The target is serine acetyltransferase from Vibrionaceae: MLLLIRLVTYCIRRILGINSQISYQCAIGRRVRLPHRGDGVIISKYASIGNGVTIFQQVTIGINESKDEKNKKIIIGDGCYISSGAKIISCRLGDNVKVAPNRVVYKDANDNETLL

Our starting minibinder is: GIEIDPKDSDDDVFQKLLIAFSTDDPEYIAKFLLEVQKKNPGKKFSKRTRFLMGLAGIIAILAAIEANN

Predicted starting complex, target first:
Amino acid sequence: MLLLIRLVTYCIRRILGINSQISYQCAIGRRVRLPHRGDGVIISKYASIGNGVTIFQQVTIGINESKDEKNKKIIIGDGCYISSGAKIISCRLGDNVKVAPNRVVYKDANDNETLL
Amino acid sequence: GIEIDPKDSDDDVFQKLLIAFSTDDPEYIAKFLLEVQKKNPGKKFSKRTRFLMGLAGIIAILAAIEANN
């Protein structure tokens, strides 16, 4: 890509206070919110984010790089609430799951669970 | 990708524009703006949403200029 357009984009992101890295390849549902302008949020291309999901600052939604390609998926159900600093790694969260701050999640969770 | 729904509220569009800028991909940001305009013809947006659209528009214009050079 041309250097000028990338420099301008970088400057615009700095003006907006955006330092997150979200893959354009990930699926993002409706009404997804990133409080604090997604500060420190990182979301892998393998992610699928449901509708009405809230993702707080410093959250990482990523994969376990040691897994096979077909197992490199992260699925976040509708209505999930992912508190600041949580790490969601190569797993499936059902609908309306609440994840506590700084929690590392690497196992699937059923609908309506609260992960403390 | 980010899906655009004609039924999205102004706040929904605002949040999706923020997510588009979070991709750090100028071509995606430019294409996303065009899709917003395509799916919401004539729709009036709030000042803050129009501000983000203007910033994305600068990127889209630069992309078009660069493509012609």
């Amino acid at each position: 890509m041309l250097l000028l357009i990338r420099l301008v984009t970088y400057c615009i992101r700095r003006i907006l206070g955006i330092n997150s890295q979200i893959s354009y390849q990930c699926a993002i549902g409706r009404r997804v919110r990133l409080p604090h302008r997604g500060d420190g949020v990182i979301i892998s291309k393998y992610a699928s984010i449901g509708n009405g999901v809230t993702i707080f600052q410093q959250v990482t939604i990523g994969i376990n790089e040691s897994k096979d390609e077909k197992n490199k998926k992260i699925i976040i159900g509708d209505g999930c609430y992912i508190s600041s600093g949580a790490k969601i790694i190569s797993c499936r969260l059902g609908d309306n799951v609440k994840v506590a701050p700084n929690r590392v999640v690497y196992k699937d969770a059923n609908d309506n669970e609260t992960l403390l | 990708g980010i899906e655009i729904d004609p039924k999205d509220s102004d706040d929904d569009v605002f949040q999706k524009l923020l997510i588009a800028f979070s991709t750090d991909d100028p071509e995606y940001i430019a294409k996303f703006l065009l899709e917003v305009q395509k799916k919401n013809p004539g729709k009036k947006f709030s000042k803050r949403t129009r501000f983000l659209m203007g910033l994305a528009g600068i990127i889209a214009i630069l992309a078009a200029i660069e493509a012609n050079n």

All structures and binding outcomes here come from computation, and none has been measured.

We begin with Pro26Trp, in the binder's second helix, where the proline rests against the target's Ile5 and Thr9. Predicted binding is essentially unchanged, so the start remains the parent, the design we build on. Tryptophan also reaches target Leu2, but binder Gly1 loses a hydrogen bond to target Tyr24, and the gains and losses may cancel.

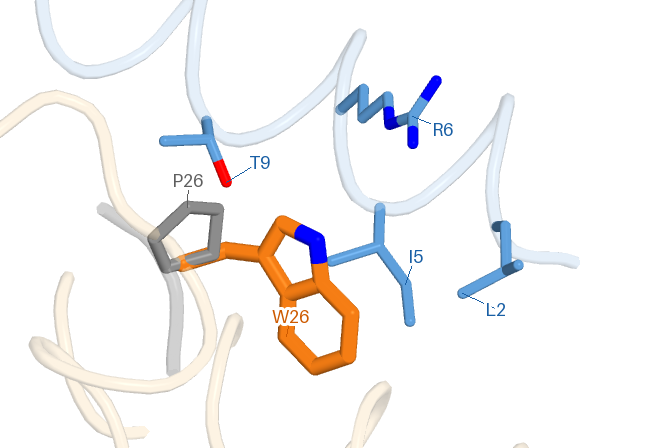
Pro26Trp beside target Leu2, Ile5, Arg6 and Thr9, with the old side chain gray, the new one orange and target residues blue. These views use one predicted model apiece and draw its polar contacts as dashes; a bond that most other predictions lack is treated as absent in the text.

Next is Lys16Pro, in the first helix, where lysine only brushes target Gly29 and Arg30. Binding is predicted to stay about level, and we keep the parent. Proline makes no lasting contact. It often disrupts helices, but here there seems to be little interaction to lose.

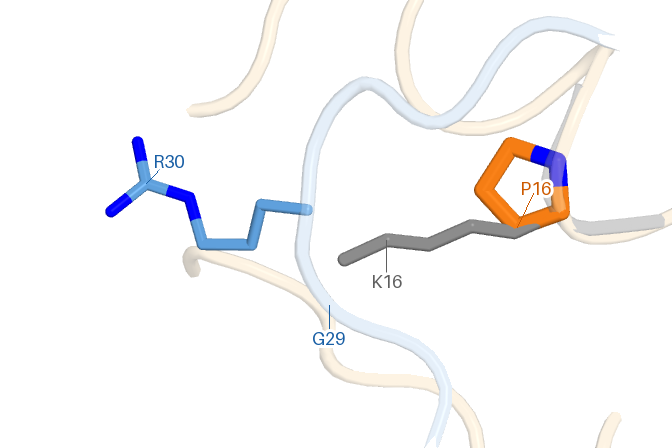
Lys16Pro near target Gly29 and Arg30.

Now take Phe21Leu/Tyr28Phe. The binder's Phe21, in the first helix, nestles among target Ile12, Leu16 and Ile18, while its Tyr28, in the second, leans on target Tyr24. The pair is predicted to impair binding. The binder cannot be placed reliably, so we can only suspect the lost ring at 21, the lost hydroxyl at 28, or both.

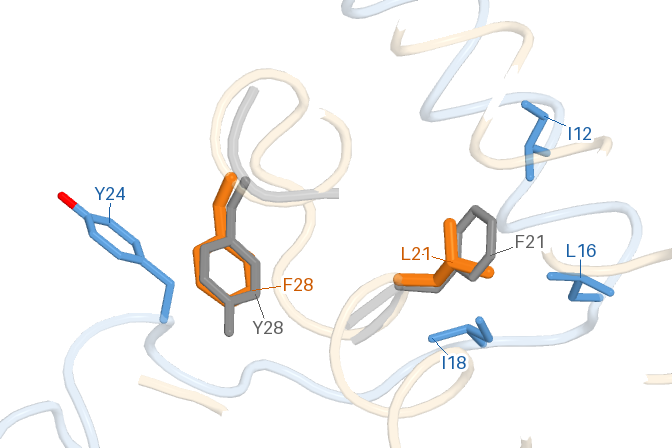
Phe21Leu/Tyr28Phe with target Ile12, Leu16, Ile18 and Tyr24.

Asp12Tyr/Tyr28Val changes that same tyrosine, along with a first-helix aspartate that grazes target Arg31. This design is predicted to impair binding severely. Again there is no trustworthy arrangement to inspect. Removing an acid near target arginines could be costly, as could removing the ring beside target Tyr24.

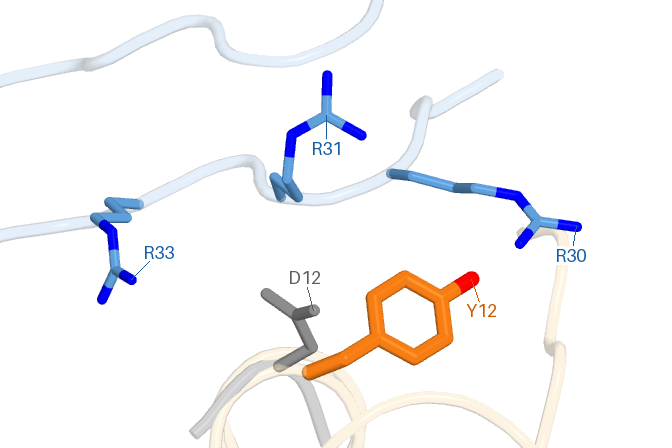
Asp12Tyr near target Arg30, Arg31 and Arg33.

Phe21Leu/Ser22Gln alters neighbors in the first helix. Beside the phenylalanine's hydrophobic contacts, the serine hydrogen-bonds to target Arg13, Ser20 and Ile22. Predicted binding is greatly impaired, and the binder's position is uncertain. Glutamine may be too long for the serine's niche, though neither substitution is tested alone.

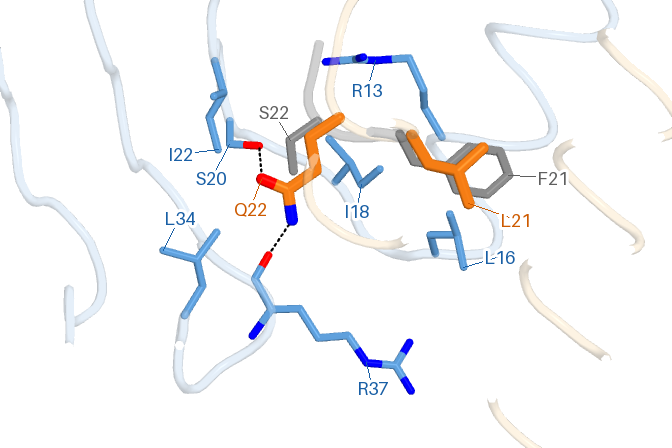
Phe21Leu/Ser22Gln amid target residues including Arg13, Leu16, Ile18, Ser20 and Ile22.

In the third helix, Leu62Asp replaces a leucine lying against target Ile5 and Val8. It is predicted to impair binding. No dependable complex emerges, but burying a charge against those hydrophobic side chains is a likely penalty.

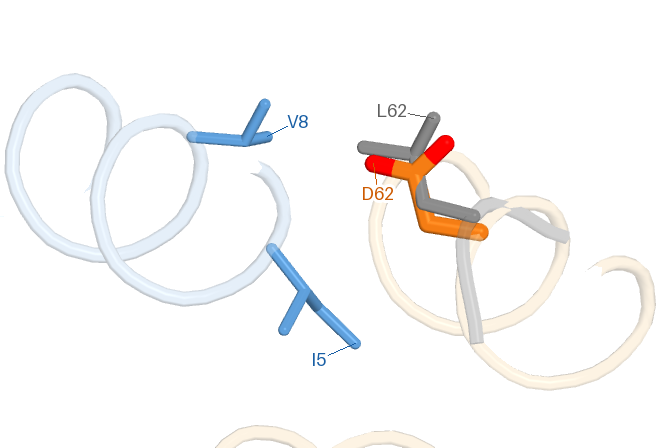
Leu62Asp with target Ile5 and Val8.

What about Glu27Ser? This second-helix glutamate has no persistent partner on the target. Predicted binding hardly moves, and the start is still our parent. Serine finds no partner either, which suggests the position matters little to the interface.

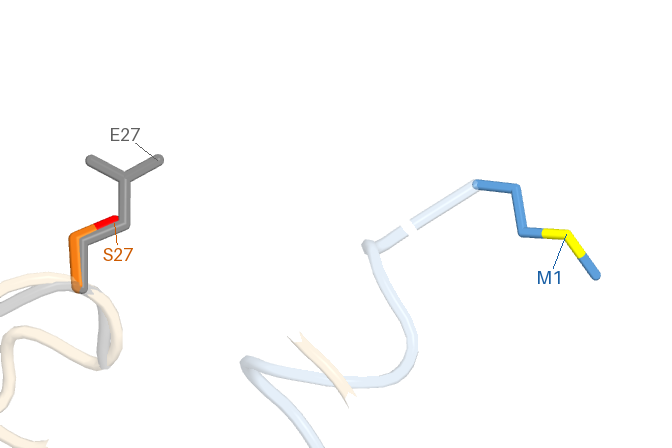
Glu27Ser with target Met1.

Asp25Glu lengthens an acid in the loop between the first two helices, where it just skims target Tyr24. The substitution is predicted to improve binding, and this design becomes the parent. Glutamate now settles against that tyrosine, probably because its extra methylene adds reach while preserving the charge.

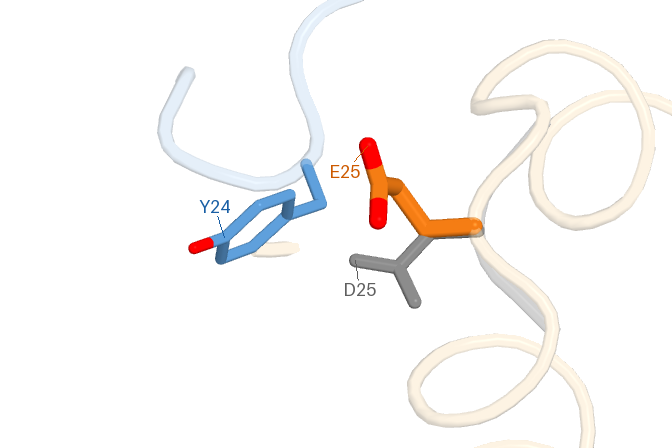
Asp25Glu beside target Tyr24.

On that background comes Lys16Gln/Phe21Tyr, both in the first helix. In this parent the lysine has no regular contact, and the phenylalanine touches target Ile12 and Leu16. Together they are predicted to improve binding, and both are carried forward. Tyrosine keeps those contacts and adds target Ile18, while glutamine lightly meets target Arg31. Better ring packing could be responsible, or less positive charge near the target's arginines; we cannot separate the two.

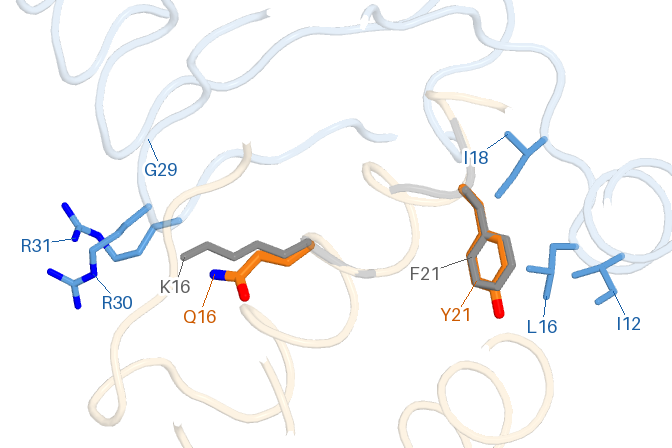
Lys16Gln/Phe21Tyr with target Ile12, Leu16, Ile18, Gly29, Arg30 and Arg31.

Ala63Val enlarges a third-helix residue in glancing contact with target Ile5. Binding is predicted to improve, so valine joins the parent. Its contact remains marginal, although elsewhere binder Gln15 gains a hydrogen bond to the backbone of target Leu34. The local contacts do not explain this result.

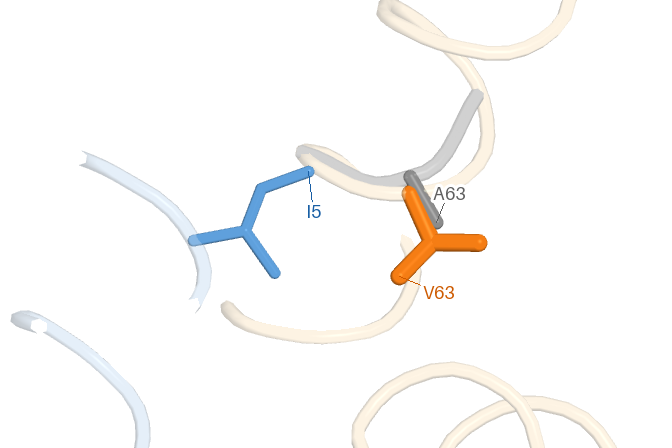
Ala63Val beside target Ile5.

We move to the binder's N-terminal loop for Ile2Trp/Glu3Gln. The isoleucine brushes target Ile28, while the glutamate pairs its backbone with that residue and lies against target Gly29. This combination is predicted to impair binding. Neither new residue stays in contact. Perhaps the bulky tryptophan displaces the segment, though the glutamine may contribute.

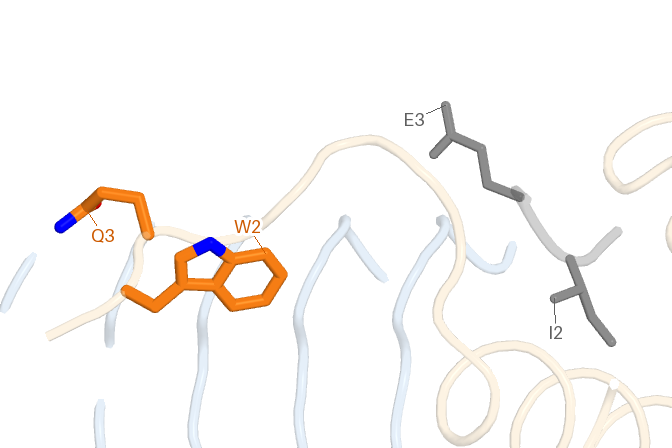
Ile2Trp/Glu3Gln, with the old binder overlaid on the new pose and no target residue near enough to draw.

Glu3Leu changes only the glutamate that meets target Ile28 and Gly29. The predicted effect on binding is neutral, and the parent stays. Leucine preserves both contacts, so this position appears to work mainly through its backbone.

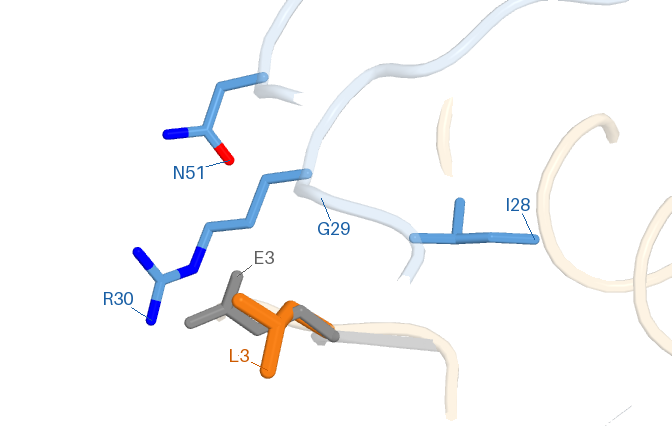
Glu3Leu with target Ile28, Gly29, Arg30 and Asn51.

Gly1Gln adds a side chain to the binder's first residue, whose backbone hydrogen-bonds to those of target Tyr24, Cys26 and Ile28. Binding is predicted to be much the same, so we retain glycine. The bonds all survive, presumably because they need only main-chain atoms.

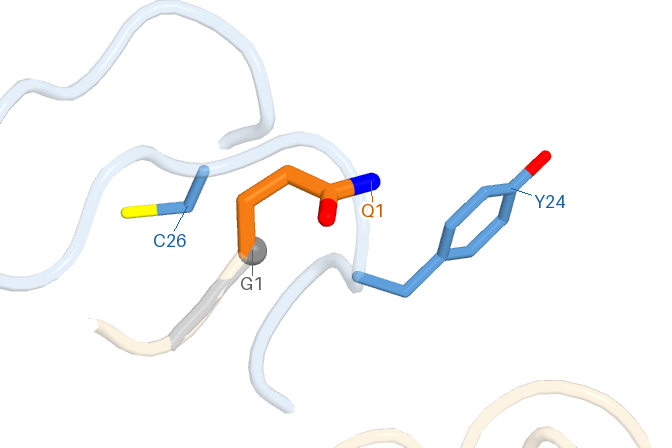
Gly1Gln near target Tyr24 and Cys26.

Back in the first helix, Ser22His replaces the serine that bonds to target Ser20 and Ile22. The prediction is impaired binding. Yet histidine keeps those bonds and adds contacts with target Arg13, Ile18, Arg37 and Gly38, while binder Phe51 loses touch with target Leu16. Crowding is a plausible cause, and it would also fit the earlier design with glutamine here.

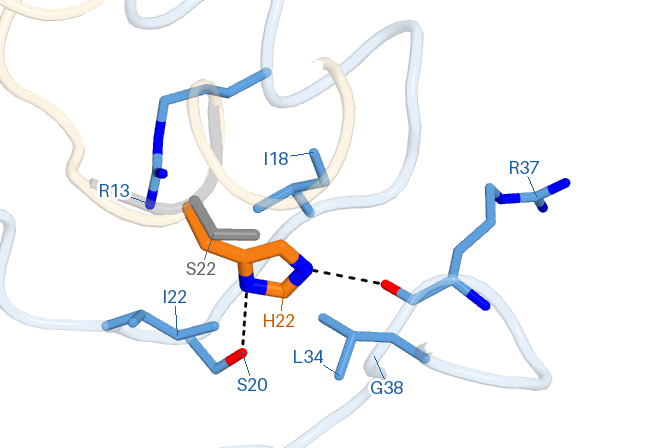
Ser22His among target Arg13, Ile18, Ser20, Ile22, Leu34, Arg37 and Gly38.

Leu55Trp sits in the third helix, where leucine covers target Ile12 and Leu16. It is predicted to impair binding. Tryptophan extends to target Ile15, but the backbone of binder Asp24 loses its hydrogen bond to target Arg6. The large ring may nudge the binder out of its preferred seating.

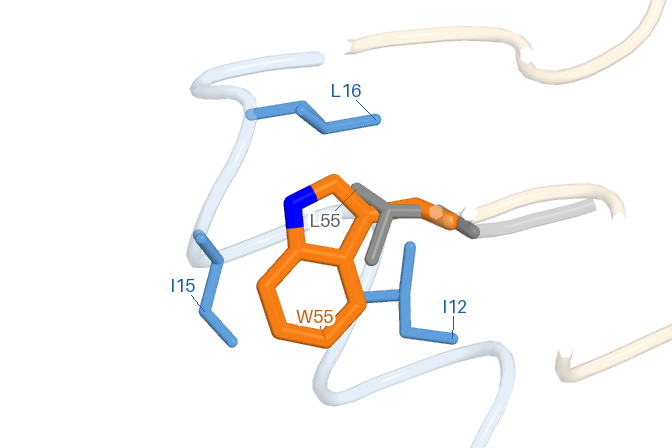
Leu55Trp against target Ile12, Ile15 and Leu16.

Glu25Leu/Leu55Phe puts a smaller ring at that site and replaces the loop glutamate, which in this parent touches target Tyr24 and forms a salt bridge with target Arg6. Predicted binding is impaired here too. Leucine keeps the tyrosine contact but cannot make the bridge. Phenylalanine reaches target Ile15, and binder Asp24 loses the same bond as before. Either lost charge or added bulk could account for it.

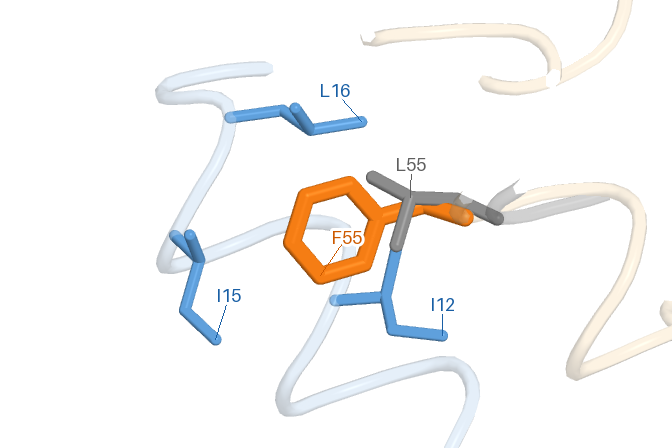
Leu55Phe against target Ile12, Ile15 and Leu16.

Consider Asp12Leu/Ile19Trp, in the first helix. The aspartate now lies along target Arg31 and forms a salt bridge with target Arg33, while the isoleucine fits against target Ile28, Val32 and Leu34. The design is predicted to impair binding sharply. Leucine gives up the bridge, and although tryptophan adds target Ile22, binder residues 1 and 3 lose backbone bonds. The ring may pry that segment away, but the missing charge could matter as well.

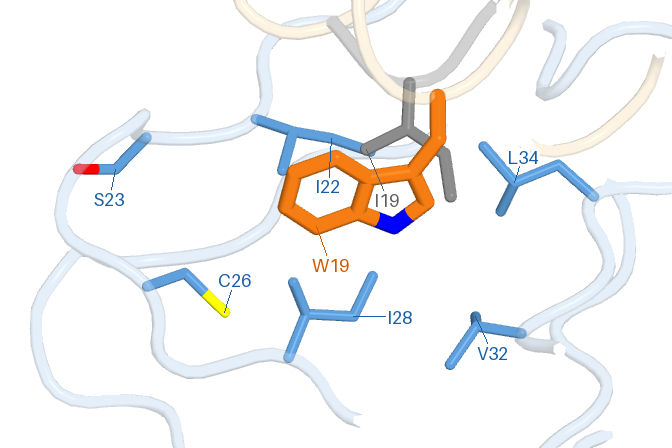
Ile19Trp with target Ile22, Ser23, Cys26, Ile28, Val32 and Leu34.

Ser9Met/Leu18Phe changes a loop serine that grazes target Arg33 and a first-helix leucine that skims target Ile18 and Arg37. We see a large predicted impairment of binding. Methionine finds no stable partner, and phenylalanine presses more fully against the leucine's neighbors. Meanwhile binder Gly1 loses its backbone bonds to target Tyr24, Cys26 and Ile28, a likely cost that we cannot assign to either substitution.

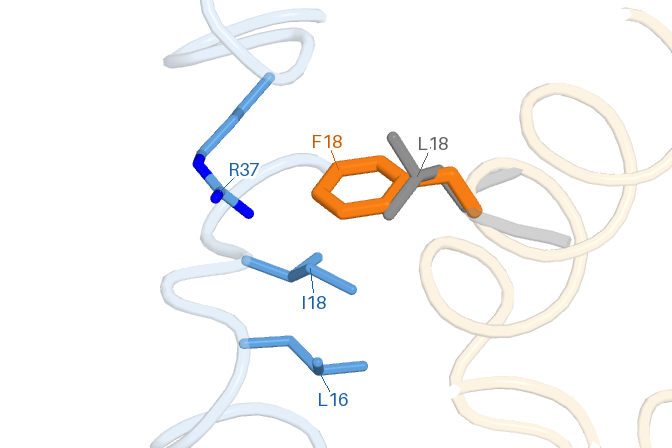
Leu18Phe near target Leu16, Ile18 and Arg37.

The best design of the series is therefore Lys16Gln/Phe21Tyr/Asp25Glu/Ala63Val, with a confidently modelled interface and predicted binding far better than the start's. Its sequence is: GIEIDPKDSDDDVFQQLLIAYSTDEPEYIAKFLLEVQKKNPGKKFSKRTRFLMGLAGIIAILVAIEANN

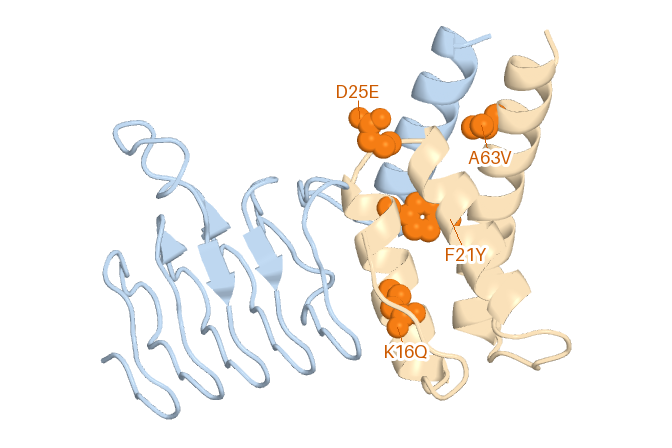
The final complex, with the target pale blue, the binder pale orange and side chains that differ from the start as orange spheres.

So what does this target want? Along its helical face, from Ile5 to Leu16, the predictions favor hydrophobic binder residues: an aromatic ring at 21, leucines at 55 and 62, and valine at the edge at 63. Binder Pro26 and Ile59 complete that surface, while binder Ile19 meets the hydrophobic loop residues Ile28, Val32 and Leu34 of the target.

Around this core, the favored design sets acids at binder positions 8, 11, 12 and 24 against target arginines, and carries a neutral glutamine at 16. Glutamate at 25 is long enough to reach target Tyr24 and Arg6, and binder Tyr28 also meets that tyrosine. Position 22 appears to need a small hydrogen-bonding residue, whereas positions 1 and 3 accept other side chains when their backbone pairing survives.

The predictions argue against an acid at 62, extra bulk at 22 or 55, and combinations that loosen the binder's N-terminal segment, as those with large rings at 2, 18 or 19 do. A side chain can touch more of this target and still leave the whole binder with weaker predicted binding.